A nanobody against a DUF2132 domain-containing protein

The surface this nanobody covers on its target, a DUF2132 domain-containing protein, is mostly helical, with glutamates scattered among aromatic and other nonpolar side chains. Every structure and binding effect described here is computed, and none has been measured.

Target sequence: MSKEQPNNPLHGIKLATILEELYLEYGWEELGYALNINAFKNNPTYKSSLKFLRTTPWAREKVEKFYLKNMID

Starting nanobody: QVQLVESGGGLVQAGGSLRLSCAASRRTSNIGYTAWFRQAPGKEREFVAKIRVTIGFTTYGDSVKGRFTISRDKGKNTVYLQMDSLKPEDTAVYYCAARERRRSLDSPGEVDYWGQGTQVTVSS

Residues are numbered sequentially along each chain, without an antibody numbering scheme. All substitutions are in the binder, and each design is compared with the baseline, the best design up to that point.

1. What happens if we change phenylalanine 57 to lysine in CDR2? Prediction: the design ranks lower. The ring rests against target Glu29, Glu30 and Tyr33, whereas the lysine variant cannot be placed reliably. Although a positive charge looks suitable beside glutamates, it apparently cannot replace that flat packing surface.

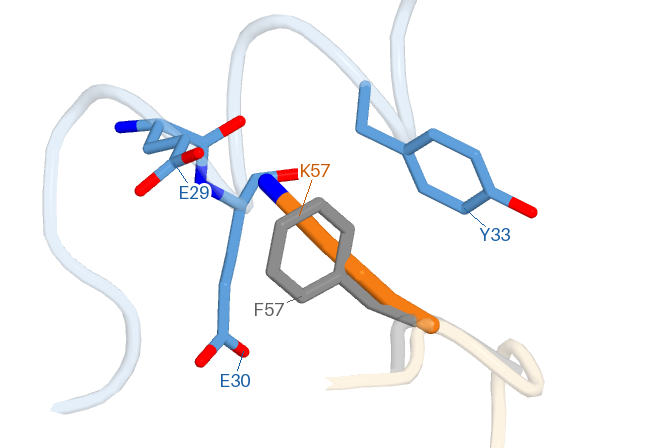
Phenylalanine 57 to lysine on the baseline pose, near target Glu29, Glu30 and Tyr33, with the old side chain gray, the new one orange and target residues blue. Each close-up shows one of several predicted models, with close polar atoms joined by dashes; the discussion ignores those that don't recur across predictions.

2. And next door, glycine 56 to arginine? Prediction: the ranking is essentially unchanged, and the baseline stays. Glycine only grazes target Tyr33, and the variant's pose is too uncertain to show what arginine does.

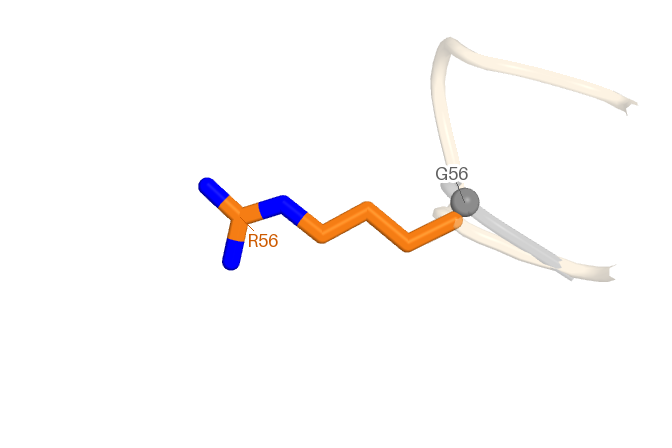
Glycine 56 to arginine, with no target residue close enough to draw.

3. What about leucine 105 to alanine in CDR3? Prediction: the effect is positive, and Ala105 enters the baseline. Leucine has no stable target contact, and alanine just brushes target Glu21. Binder Arg101 moves its hydrogen bond from the backbone of target Asn70 to that of Lys69, while some other contacts disappear. These changes do not clearly explain the gain.

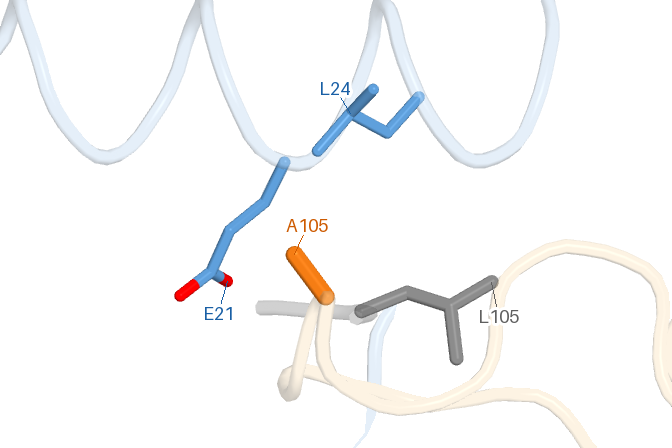
Leucine 105 to alanine on the new pose, near target Glu21 and Leu24.

4. How does arginine 52 to serine fare in CDR2? Prediction: it is far inferior by the score. Arginine forms salt bridges with target Glu25 and Glu30, hydrogen-bonds to the Glu25 backbone and lies against Tyr26. Serine has neither the reach nor the charge for this, and no dependable pose emerges.

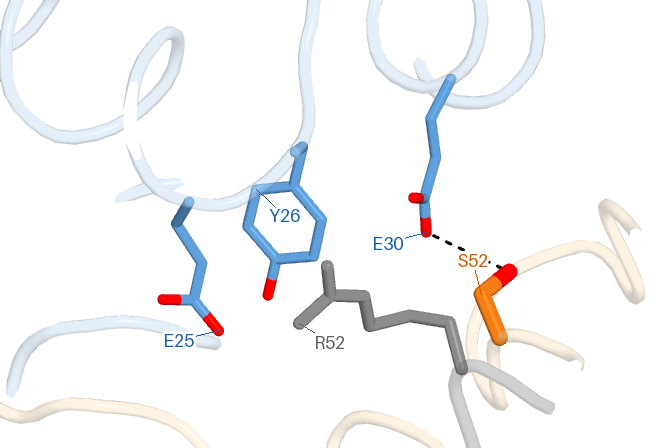
Arginine 52 to serine, near target Glu25, Tyr26 and Glu30.

5. Suppose we change threonine 54 to asparagine, also in CDR2? Prediction: the modelled interaction gets stronger, and Asn54 is kept. Threonine hydrogen-bonds to target Asn70, while asparagine bonds to both Asn70 and Tyr26. Its amide can donate and accept hydrogen bonds, which probably suits this polar spot. Binder Arg101 also trades its Lys69 bond for a salt bridge with target Asp73.

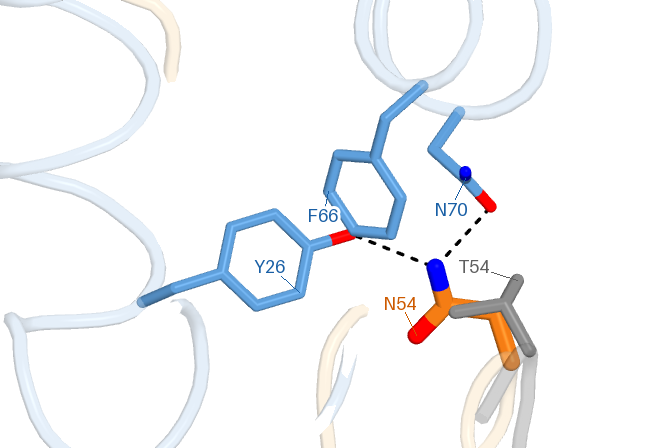
Threonine 54 to asparagine, near target Tyr26, Phe66 and Asn70.

6. What does arginine 52 to valine do? Prediction: the effect is strongly negative. The arginine's links to target Glu25, Tyr26 and Glu30 give way to an uncertain pose. A short nonpolar side chain seems no better able than serine to span two carboxylates.

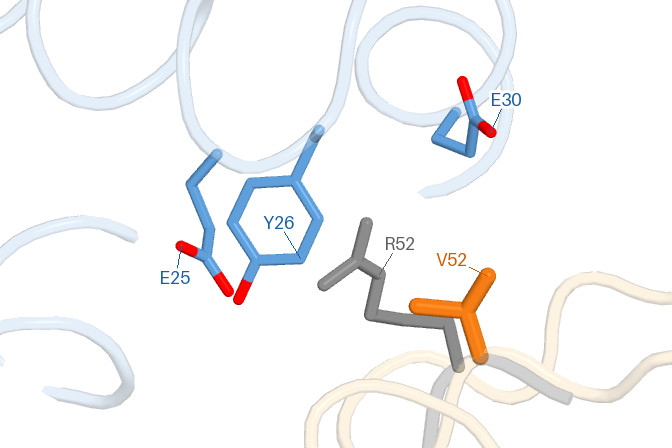
Arginine 52 to valine, near target Glu25, Tyr26 and Glu30.

7. What if we combine lysine 50 to serine with arginine 52 to isoleucine? Prediction: the pair ranks much lower. Both original CDR2 residues form salt bridges with target Glu30, and Arg52 also holds Glu25. With both charges gone, the binder finds no convincing placement, though we cannot divide the cost between the substitutions.

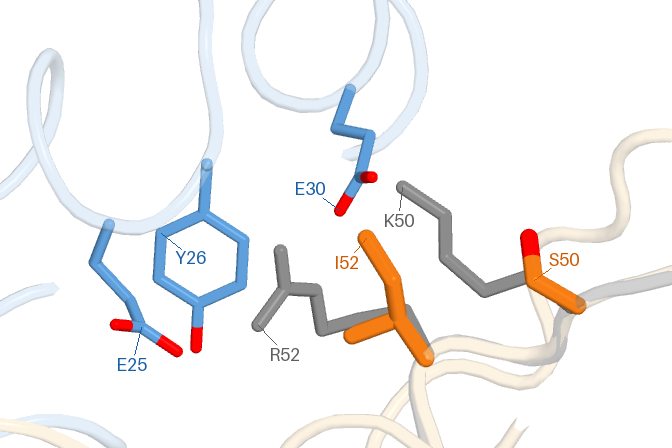
Lysine 50 to serine and arginine 52 to isoleucine on the baseline pose, near target Glu25, Tyr26 and Glu30.

8. Now, arginine 102 to glycine in CDR3? Prediction: the design is superior by the score and becomes the baseline. This position hydrogen-bonds to target Glu25 through its backbone, which glycine does too. Added flexibility may let the loop resettle: binder Arg103 leaves target Glu21 for Tyr23 and Glu25, and binder Tyr33 bonds to target Glu30. The salt bridges of binder Lys50 and Arg101 are lost.

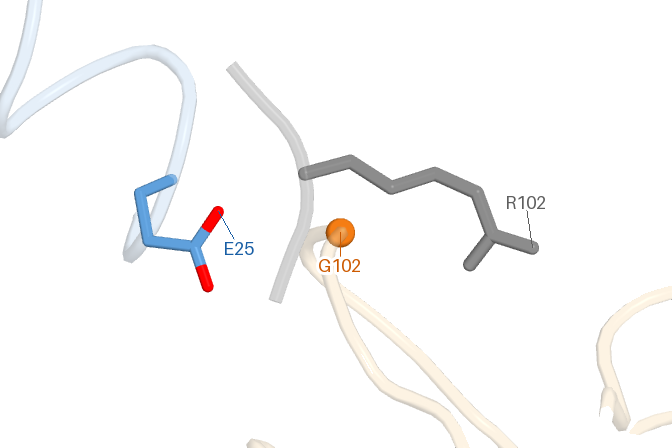
Arginine 102 to glycine on the new pose, near target Glu25.

9. What follows from asparagine 54 to tryptophan? Prediction: the modelled interaction gets much weaker. Asparagine bridges target Tyr26 and Asn70, whereas the tryptophan variant has no trustworthy pose. The indole is probably too bulky to make the same bonds.

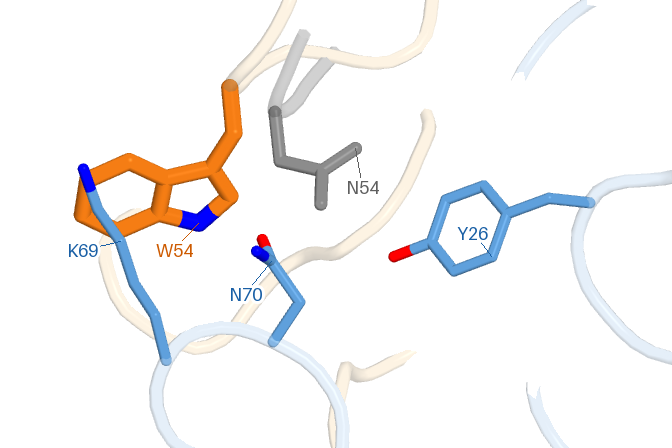
Asparagine 54 to tryptophan, near target Tyr26, Lys69 and Asn70.

10. How about serine 104 to arginine in CDR3? Prediction: this design ranks below the baseline. Neither residue touches the target consistently. Binder Lys50 and Arg101 regain their salt bridges, but binder Tyr33 loses target Glu30, and binder Arg103 loses Tyr23 and Glu25. This exchange offers no clear cause.

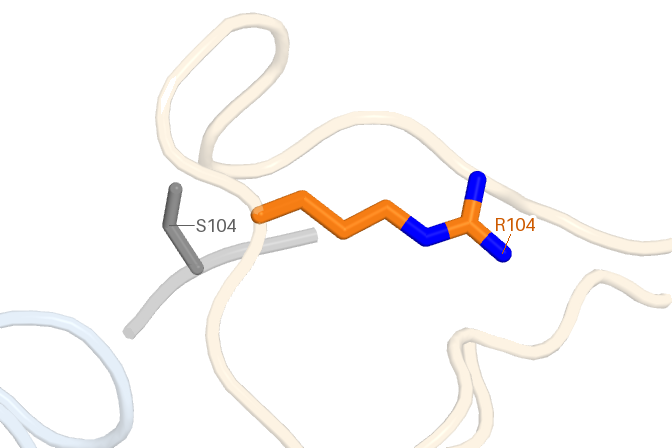
Serine 104 to arginine on the new pose, with no target residue close enough to draw.

11. What is the effect of arginine 103 to leucine, in the same loop? Prediction: it is negative. Arginine hydrogen-bonds to target Tyr23 and stretches along Leu24 through Gly27, while leucine meets only Tyr26. Both length and a polar tip appear useful here.

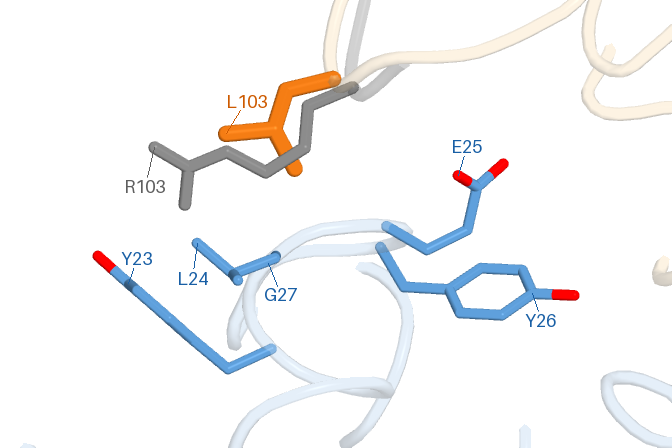
Arginine 103 to leucine, near target Tyr23 through Gly27.

12. Where does phenylalanine 57 to leucine leave us? Prediction: it ranks far lower. The ring's packing on target Glu29, Glu30 and Tyr33 is replaced by an unresolved pose. Since lysine also ranks lower, aromatic shape seems to matter beyond simple hydrophobicity.

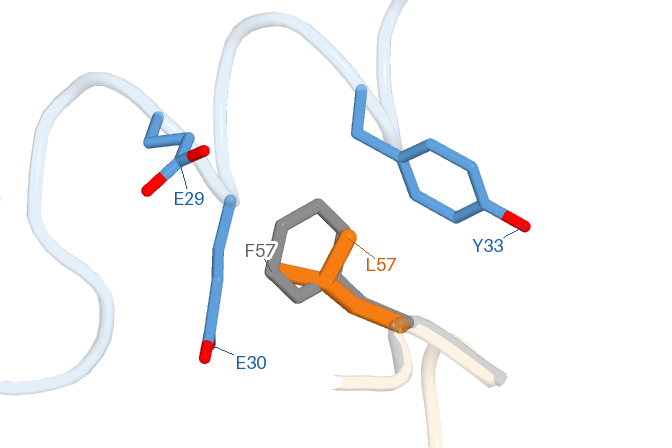
Phenylalanine 57 to leucine on the baseline pose, near target Glu29, Glu30 and Tyr33.

13. And asparagine 54 to histidine? Prediction: the design is markedly inferior by the score. Histidine loses the hydrogen bonds to target Tyr26 and Asn70 and only skims the latter. Threonine and asparagine both outrank the rings tried here, suggesting that the site needs a compact polar group.

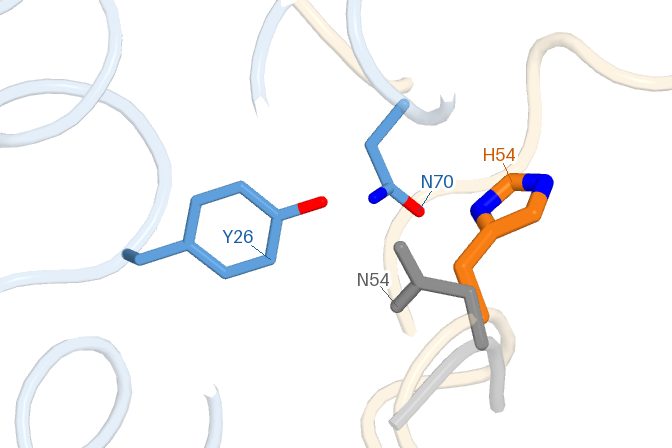
Asparagine 54 to histidine, near target Tyr26 and Asn70.

14. What comes of isoleucine 55 to histidine in CDR2? Prediction: the modelled interaction weakens greatly. Isoleucine nestles against target Glu30, Ala34 and Phe66, but the variant's position is uncertain. A polar ring likely fits this largely nonpolar patch poorly.

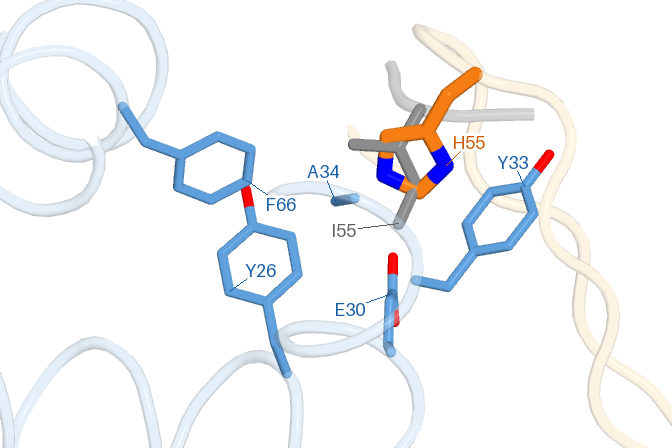
Isoleucine 55 to histidine, near target Glu30, Ala34 and Phe66.

15. What if glycine 32 to alanine, in CDR1, accompanies serine 104 to arginine? Prediction: the design ranks higher, and both substitutions are carried forward. Glycine has no lasting target contact, alanine lightly touches target Glu25, and position 104 still has no steady partner. The pose shifts: binder Lys50 recovers target Glu30, binder Ile55 moves from Glu30 to target Tyr33, and binder Arg99 packs against Glu25. Arg104 alone ranks lower, so alanine may help by stiffening its loop, but it is never tested separately.

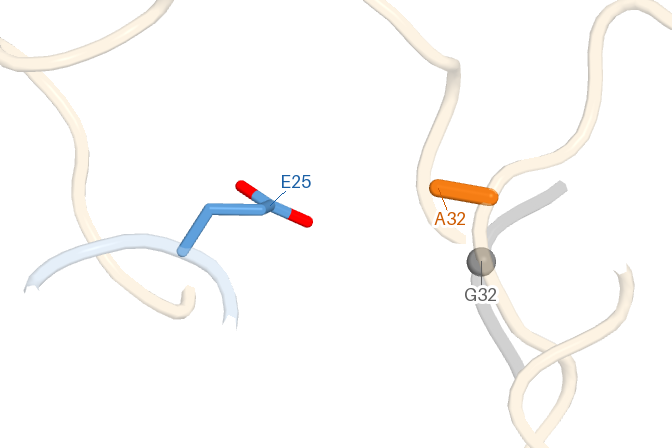
Glycine 32 to alanine, near target Glu25.

16. What about the binder's tyrosine 33 to aspartate, in CDR1? Prediction: the effect is negative. Tyrosine grazes target Glu25, while aspartate makes no steady contact, and the salt bridge from binder Lys50 to target Glu30 disappears. An acid may be unwelcome near these glutamates, or the ring may support its neighbours.

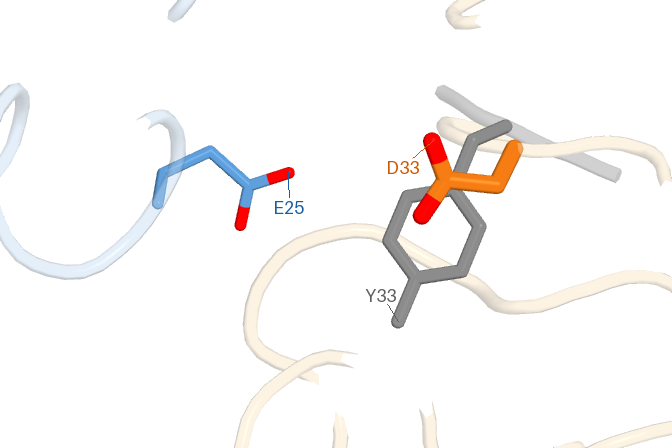
Binder tyrosine 33 to aspartate, near target Glu25.

17. How does threonine 59 to alanine, in CDR2, fare with arginine 103 to leucine? Prediction: the combination is far inferior by the score. Position 59 loses a faint touch on target Glu30. Arg103 now forms a salt bridge with target Glu21, hydrogen-bonds to Tyr67 and packs against Met71 and Ile72, whereas leucine merely rests on Glu21 and Met71. That loss plausibly contributes, as in design 11, but the two effects are not separated here.

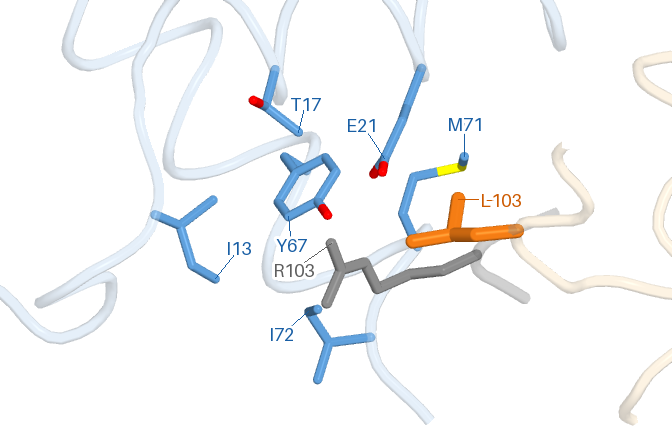
Arginine 103 to leucine, near target Glu21, Tyr67, Met71 and Ile72.

18. What happens with the binder's tyrosine 33 to arginine plus alanine 105 to serine? Prediction: the modelled interaction becomes far weaker. Arg33 exchanges tyrosine's light touch on target Glu25 for a salt bridge with Glu30, but the pose shifts and binder Lys50 loses that same partner. Serine gives up alanine's slight contacts with target Glu21 and Leu24. Neither substitution can be singled out, but a new salt bridge clearly does not guarantee a higher rank.

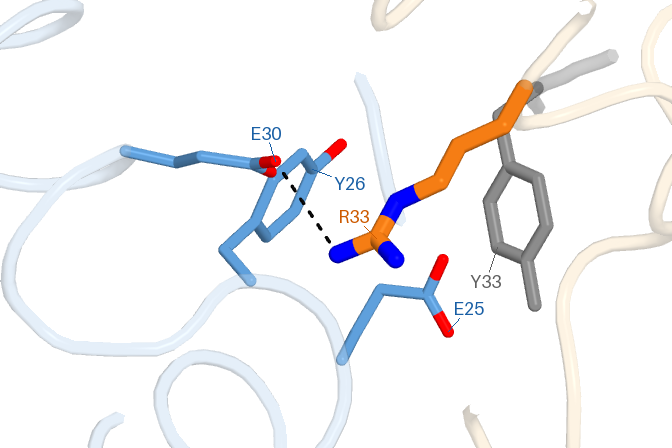
Binder tyrosine 33 to arginine, near target Glu25, Tyr26 and Glu30.

The best overall is design 15, carrying Ala32, Asn54, Gly102, Arg104 and Ala105. It ranks far higher than the start, and its predicted interface is moderately confident.

Final nanobody: QVQLVESGGGLVQAGGSLRLSCAASRRTSNIAYTAWFRQAPGKEREFVAKIRVNIGFTTYGDSVKGRFTISRDKGKNTVYLQMDSLKPEDTAVYYCAARERGRRADSPGEVDYWGQGTQVTVSS

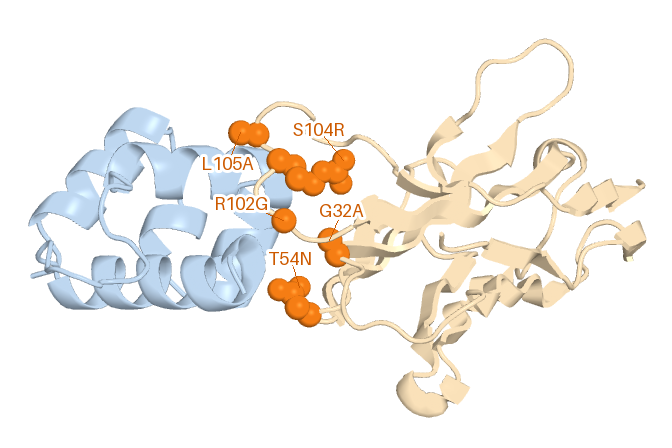
The final complex, with the target pale blue, the binder pale orange and side chains that differ from the start as orange spheres.

What does this target want from a binder? The predictions favor long, positive side chains facing its glutamates: Arg52 between target Glu25 and Glu30, and Arg103 reaching target Glu21 and Tyr67. Binder Lys50 and Arg99 add salt bridges, though neither is tested alone. Around these, the predictions favor a compact amide at 54 for target Tyr26 and Asn70, a nonpolar isoleucine at 55 for target Ala34 and Phe66, and an aromatic ring at 57 over target Glu29, Glu30 and Tyr33. Small residues suit binder positions 102 and 105, and Arg104 is favored only alongside Ala32.

The predictions argue against replacing Arg52 or Arg103 with shorter neutral residues, putting rings at 54, losing the ring at 57, or placing histidine at 55 or an acid at binder position 33. Even on this acidic surface, positive charge appears to help only where the geometry suits it.